An arginine sits between a glutamate and a proline in a surface loop of the target, dTTP/UTP pyrophosphatase from Chlorobiaceae. That loop, a nearby helix and adjoining strands make up the site considered here for a 90-residue minibinder.

Target sequence: MYKGNLILASGSPRRKELLELTRIPFTTLQVPIDETFDPQSTVEENLLRIAEEKARAALQQHPDETREATILSADTAVVYLERPLGKPRDREHAIEMLNLLEGIQHQVMTAFAILGSDGRLVSDIAVTTVEFLPMSAENIEYYIDTMQPFDKAGAYGIQDPIMSCFVKKIEGCYYNVVGLPLSRVYATLQQFSA

Starting binder: SREEIAAEIESTAQELFREFISLGLEEEGRELKEMLHAFLVKNPLYAGGLFATAPEEETEEMRKEADRDAKEMREIFAKARKRIAEARKQ

Computed backbone of the complex, before any changes:
């Protein structure tokens, strides 16, 4: 079990809640960076680069807090046919996104980076396949109107009421879909205990 | 317009998908939806900002290819309607 000083370089409440499950004490820092994807790189390459950039930016922006700490950062994408889905602009765009995803499989990918106080950087990526049951137009509209998923890529949250009833199958880490692949994060943090 | 064609293609595919599902033809519905999704990936100008990345500019070559692909989608829809009509006779 990791016993050092741990900082989560993320403003995501979901990632904070997930990391709390490890029972490892940590603090959080918000670390804004340019998270724009390079269209000439794969989704995986973009996610790894952004996670690594967040970890390094935490060190640069908060040197007093991070000097003797291990930094954990992450970036997540909802992916269909190797293309990342964005966040819906409005109700109609959210309907279109869920029409795309209902009744089929898609992937959720999360890259994470761990930067030790000695400068050692380890990063990795987890991929989880999510399959939805078919959803009627009424199901989709009810979900959107009830849950307002406009801040979520792909127009859904897997933990949301209503949507959870349409998850047919998950292959991979469930926590990865929420925002952190906890088993890999926990195991990788072990490398920084020595 | 491109926006009108995109809306027609997506709406038609979704309608036909749901018809396949209602008839218990789930594999045919999945195949149709996969063809729609391949079309949208190949022709991001028809995707209406659905993907997080967007093309910067439409060339004449891109437009001609997209028009040909849209015509192929309509042919796929026609075959799907025939299959649905035959299934409904049973």
């Amino acid at each position: 079990m990791y016993k050092g000083n741990l900082i989560l370089a993320s403003g995501s409440p979901r990632r904070k809640e997930l990391l709390e499950l490890t029972r490892i004490p940590f603090t959080t820092l918000q670390v804004p960076i340019d998270e724009t994807f390079d269209p000439q790189s794969t989704v995986e390459e973009n996610l790894l680069r952004i996670a690594e950039e967040k970890a390094r930016a935490a060190l640069q922006q908060h040197p007093d807090e991070t000097r003797e700490a291990t930094i954990l950062s992450a970036d997540t994408a909802v992916v269909y046919l190797e293309r990342p889905l964005g966040k819906p602009r409005d109700r109609e765009h959210a309907i279109e996104m869920l029409n795309l995803l209902e009744g089929i499989q898609h992937q959720v990918m999360t890259a994470f980076a761990i930067l030790g106080s000695d400068g050692r950087l380890v990063s990795d990526i987890a991929v989880t396949t999510v399959e939805f049951l078919p959803m009627s137009a009424e199901n989709i509209e009810y979900y959107i109107d009830t849950m307002q998923p406009f801040d979520k890529a792909g127009a859904y949250g897997i933990q949301d009421p209503i949507m959870s009833c349409f998850v047919k199958k998950i292959e991979g880490c469930y926590y990865n879909v929420v925002g952190l692949p906890l088993s890999r994060v926990y195991a990788t943090l072990q490398q920084f205990s020595a | 317009s491109r926006e009108e064609i995109a809306a027609e293609i997506e709406s038609t595919a979704q309608e036909l998908f749901r018809e396949f599902i209602s008839l218990g033809l789930e594999e045919e519905g999945r195949e149709l939806k996969e063809m729609l999704h391949a079309f949208l990936v190949k022709n991001p100008l028809y995707a209406g900002g659905l993907f997080a990345t967007a093309p910067e500019e439409e060339t004449e070559e891109m437009r001609k290819e997209a028009d040909r692909d849209a015509k192929e989608m309509r042919e796929i829809f026609a075959k799907a309607r025939k299959r649905i009509a035959e299934a409904r006779k049973q």

All structures and binding effects here are computed, and would take experiments to confirm. Each variant is built on the incumbent, the best design so far. The starting binder has no reliably modelled position on the target.

## Variant 1: F51L

What happens when F51L puts leucine in the binder's loop?

The variant comes out behind in the prediction. Neither it nor the start can be placed with confidence, so contacts cannot explain the difference. F51 stays.

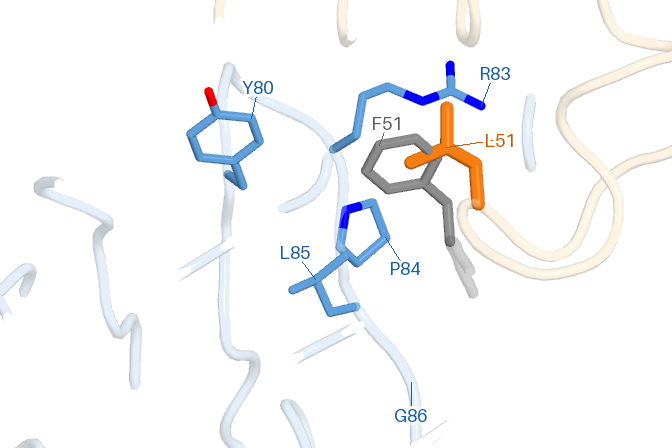
F51L near target R83, P84 and L85, with the old side chain gray, the new one orange and target residues blue. Here and below, any dashes link polar atoms that lie close in one sampled model; some don't hold up in repeat predictions, and the text doesn't count them.

## Variant 2: R18K, K33L, L50Y

How does the binder fare with R18K in helix 1, K33L in helix 2 and L50Y in the loop?

It is predicted to bind more weakly. Its placement is still uncertain, leaving no structural reason to blame any one mutation. The start remains the incumbent.

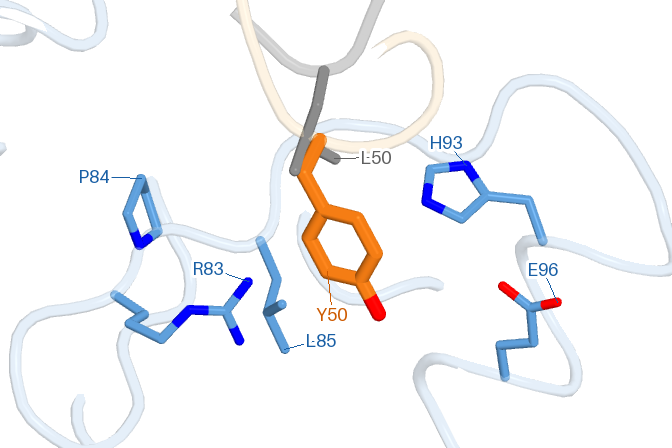
L50Y near target L85, H93 and E96, with the old binder laid onto the new pose.

## Variant 3: E10F, T53D

What follows from pairing E10F in helix 1 with T53D in the loop?

The pair is predicted to boost binding, and the binder now has a defined position. F10 rests against target E96, while D53 forms a salt bridge with target R83 and touches P84. Removing an acid near a glutamate and adding one near an arginine could both help. Both mutations carry forward.

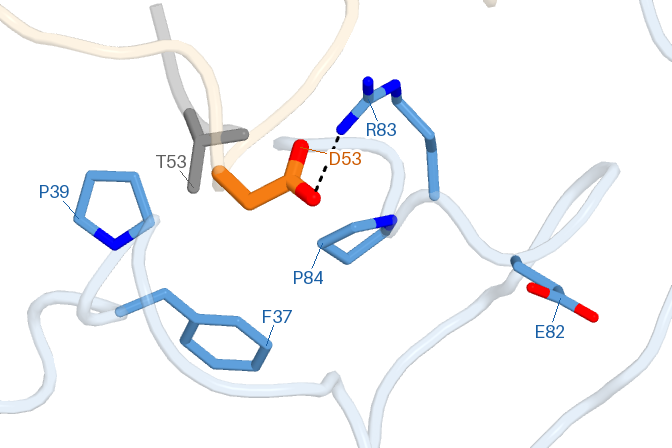
T53D beside target P39, R83 and P84.

## Variant 4: F51D

Does the binder's loop accept another acid, through F51D?

This mutation is predicted to be severely damaging. F51 lies against target R83 and L85, and with aspartate there the binder can no longer be placed reliably. Despite the nearby positive charge, this spot seems to need a broad nonpolar face to cover the leucine and the arginine's hydrocarbon stem. The incumbent stands.

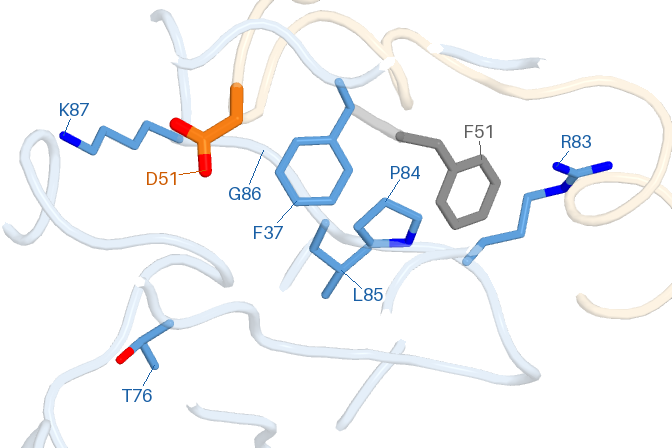
F51D near target R83, P84 and L85, with the variant laid onto the earlier pose.

## Variant 5: F17Y, R18D, H37V

What is the effect of F17Y and R18D in helix 1, with H37V in helix 2?

The variant comes out ahead in the prediction and becomes the incumbent. F17 has no consistent partner, whereas Y17 touches target E102 and hydrogen-bonds to it. V37 loses histidine's hydrogen bond to target Y80 but keeps the packing against Y80 and L100. Binder F10 and K33 also gain contact with target L100 and I104, respectively. D18 swaps a faint touch on target A137 for likely repulsion from E102, so it may be a cost that the other mutations outweigh.

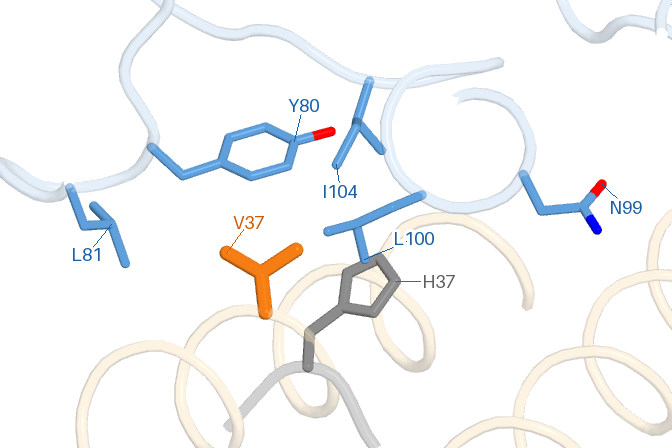
H37V beside target Y80 and L100.

## Variant 6: Y17M, V41R, F51K

Where does combining Y17M, V41R and F51K lead?

Binding is predicted to be much weaker, and no dependable complex emerges. The mutations remove the tyrosine bonded to target E102, the valine against target Y80, L81 and R83, and the ring against R83 and L85. Two new positive charges near target R83 are a plausible cause, though neither is tested alone. None is kept.

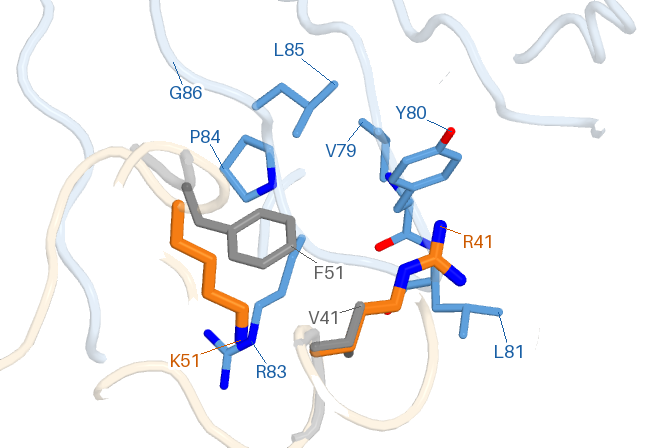
F51K and V41R near target Y80, R83 and L85, with the variant laid onto the earlier pose.

## Variant 7: R30K, A38Y

How does helix 2 respond to R30K and A38Y?

Together they are predicted to be advantageous, and both are kept. K30 preserves the salt bridge to target E131, remains near the like charge of K168, and adds packing against I104. Y38 only grazes target L81, as alanine does, so the lysine offers the more visible explanation.

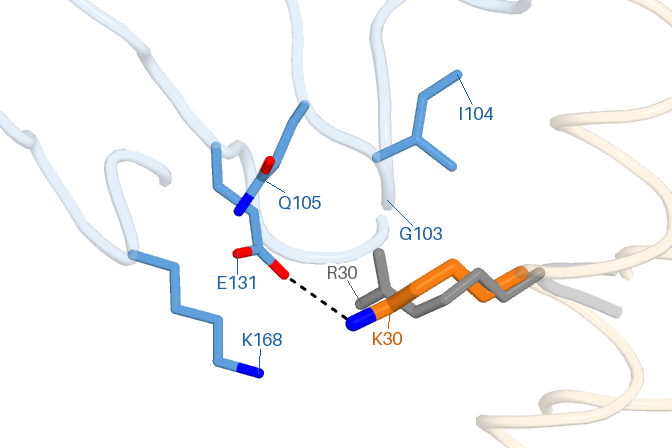
R30K among target I104, E131 and K168.

## Variant 8: Y17H, L50W, D53I

What if Y17H accompanies the loop mutations L50W and D53I?

The variant falls far behind in the prediction, and its placement becomes uncertain. In the incumbent, Y17 touches target E102, L50 touches target M97, and D53 pairs with target R83. Isoleucine cannot make that salt bridge and tryptophan may be too bulky, but the effects cannot be separated. All three are dropped.

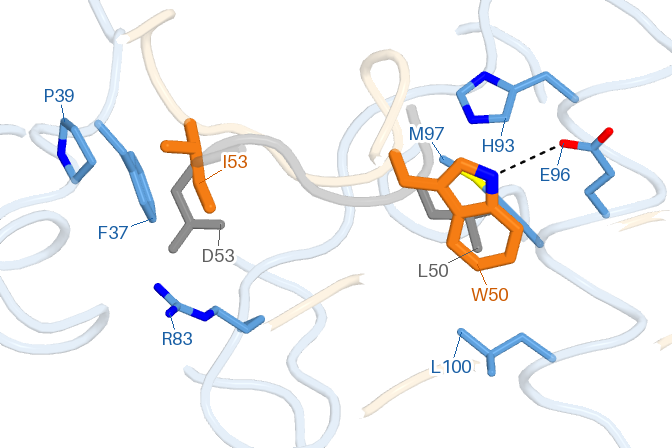
L50W and D53I with target R83, H93 and M97.

## Variant 9: D18R, K30R, A52L

What comes of restoring two arginines, by D18R and K30R, while adding A52L?

This variant is predicted to bind more tightly and takes over as incumbent. R18 turns a like-charge encounter with target E102 into a salt bridge, hydrogen-bonds to target N99 and the M135 backbone, and rests on A137. L52 keeps its backbone hydrogen bond and packing with target P84 while also reaching F37, L85 and G86. R30, however, loses target I104 and E131, so the gains at binder positions 18 and 52 may mask a loss.

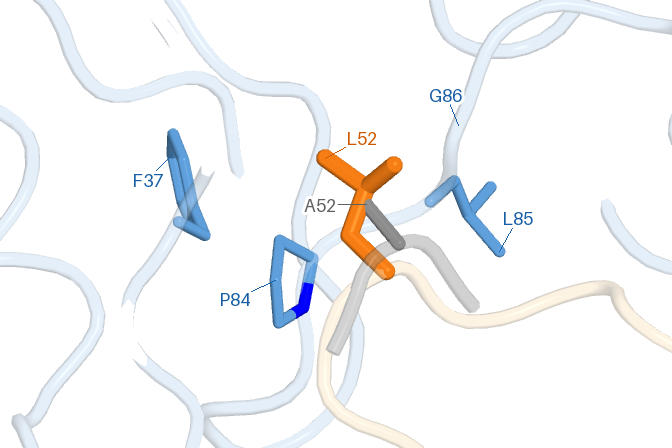
A52L against target F37, P84, L85 and G86.

## Variant 10: R30K

What does R30K do on its own?

It is predicted to boost binding and is carried forward. K30 regains the salt bridge to target E131 and the packing against I104. Both side chains are positive and both lie near target K168, so the advantage probably comes from lysine's shape and reach.

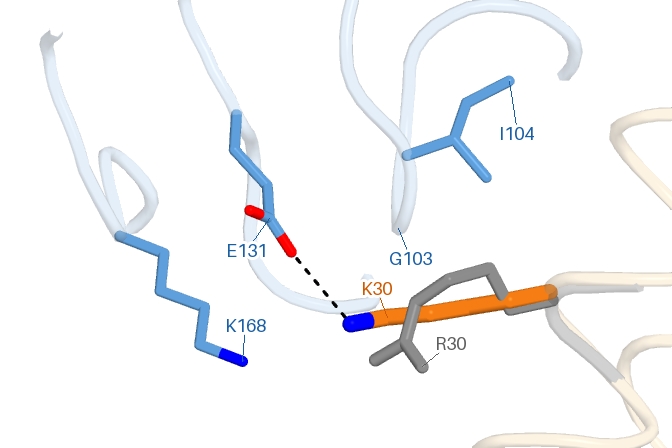
R30K beside target I104, E131 and K168.

## Variant 11: F10M, F51L

How do F10M and F51L, two exchanges of a ring for a nonpolar chain, affect the binder?

They are predicted to diminish binding sharply. M10 holds none of phenylalanine's contacts with target E96, N99 and L100, and L51 keeps target R83 but loses L85. Hydrophobicity alone appears insufficient without a ring's breadth. Both phenylalanines stay.

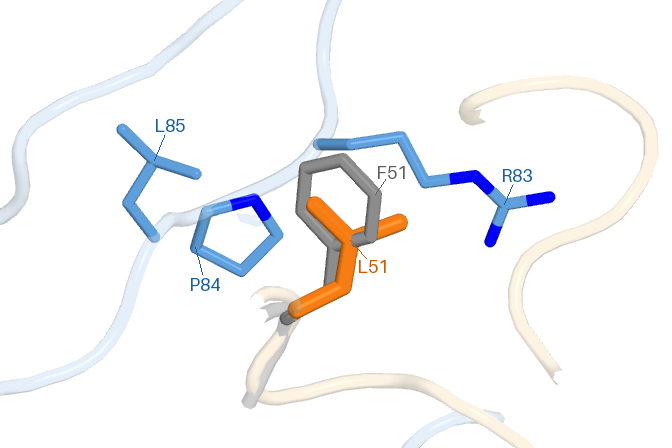
F51L beside target R83, P84 and L85.

## Variant 12: V37L, V41A, L50F

What results from resizing three nonpolar side chains with V37L, V41A and L50F?

The variant comes out behind in the prediction and is set aside. L37 adds contact with target I104, and F50 with target L85, L100 and L101. Yet A41 loses packing against target Y80 and R83, and binder Q14 loses its hydrogen bonds to target N99 and E102. The added bulk may shift helix 1, or the smaller alanine may cost more than the others gain.

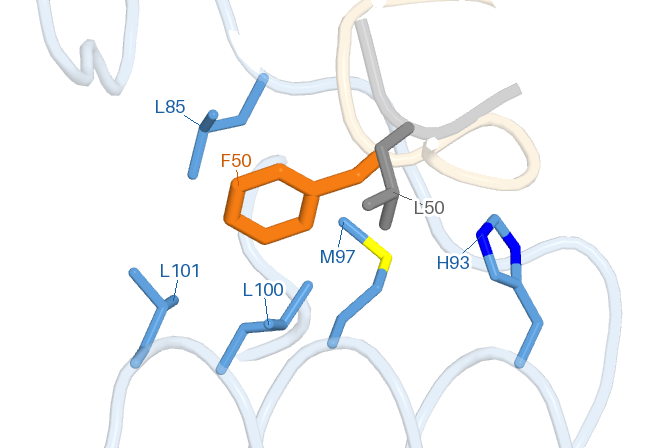
L50F among target L85, M97, L100 and L101.

## Variant 13: R18V, K30W

What happens when R18V and K30W replace two positive charges?

The binder is predicted to bind far more weakly. V18 finds no lasting partner, and W30 merely brushes target G103 and I104. Losing the salt bridges to target E102 and E131, along with arginine's hydrogen bonds, is the likely reason. The incumbent is unchanged.

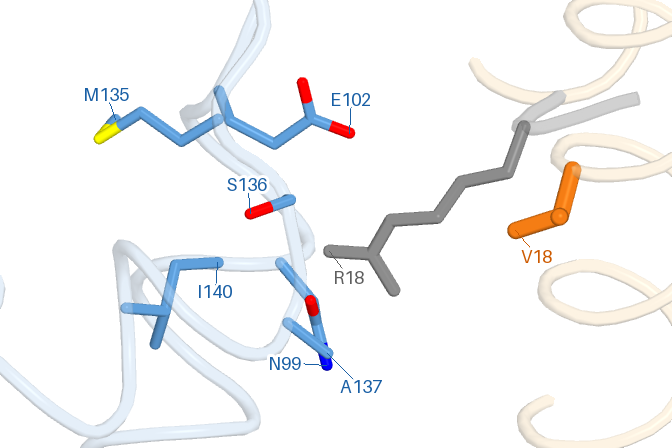
R18V near target N99, E102, M135 and A137.

## Variant 14: E34L, V41F, G48Q

How do E34L and V41F in helix 2 combine with G48Q in the loop?

The set is predicted to be highly damaging and is discarded. F41 keeps target R83 but loses Y80 and L81. Q48 lacks glycine's backbone hydrogen bonds to target R89 and H93, perhaps because glutamine cannot adopt the same conformation. Binder position 34 makes little contact either way.

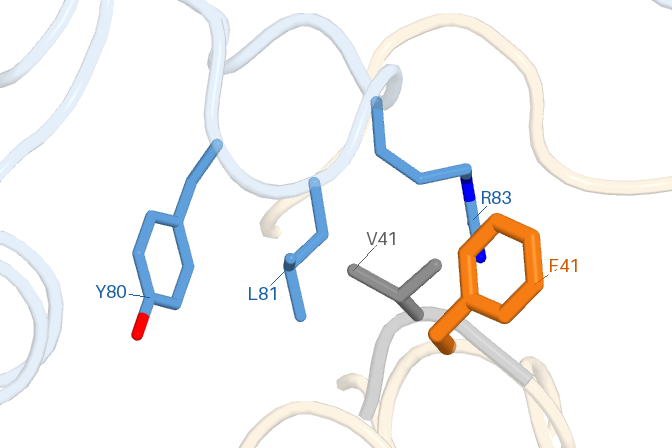
V41F beside target Y80, L81 and R83.

## Variant 15: F10Y, V41A

What is the balance when F10Y adds a hydroxyl and V41A trims a side chain?

The prediction puts this variant far behind. Y10 gains hydrogen bonds to target N99 and the E96 backbone but gives up packing against N99 and L100. A41 again loses packing against target Y80 and R83. The new polar bonds apparently do not repay the lost packing, and neither mutation is kept.

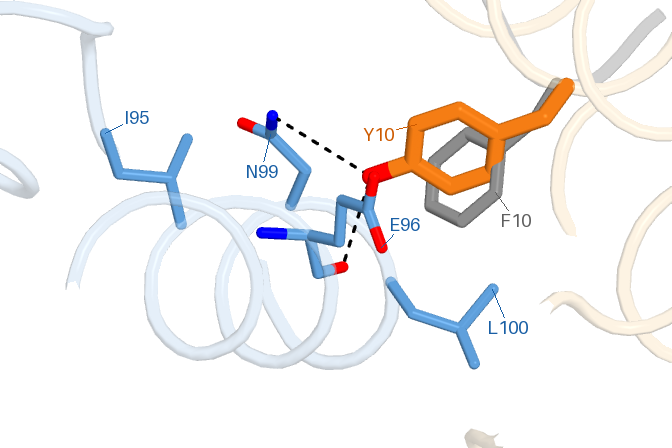
F10Y beside target E96, N99 and L100.

## What the target wants

Variant 10 is the best design, far ahead of the start in the prediction, with a confidently modelled interface. It carries E10F, F17Y, R30K, H37V, A38Y, A52L and T53D.

Its sequence: SREEIAAEIFSTAQELYREFISLGLEEEGKELKEMLVYFLVKNPLYAGGLFLDAPEEETEEMRKEADRDAKEMREIFAKARKRIAEARKQ

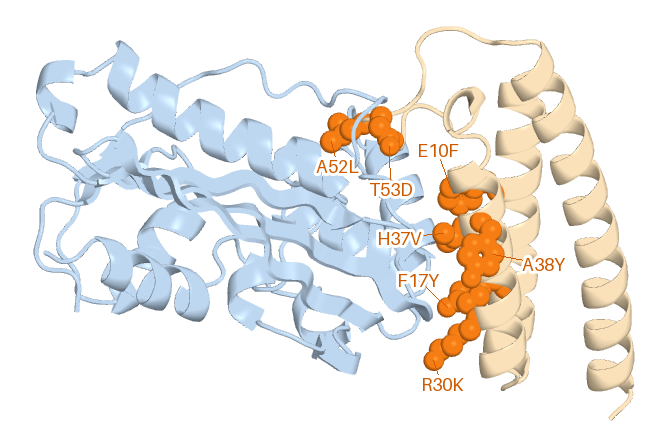
The whole complex, with the target pale blue, the binder pale orange and side chains that differ from the start as orange spheres.

Along the target's loop, the predictions favor an aromatic ring at binder position 51 against target R83 and L85, followed by leucine at 52 and an aspartate at 53 that pairs with the arginine. Binder G48, L50 and L52 secure this stretch through backbone hydrogen bonds. Over target Y80, L81 and L100, the favored binder residues are compact valines at 37 and 41, together with phenylalanine at 10. Target E102 is best met by binder Q14, Y17 and R18, and target E131 and I104 by lysine at binder position 30.

The predictions disfavor a charge at binder position 51, replacing V41 with a larger or smaller residue, adding bulk at 48 or 50, and making 18 and 30 nonpolar. Only the preferences for F51 and K30 rest on single mutations; the others are inferred from combined mutations and their modelled contacts.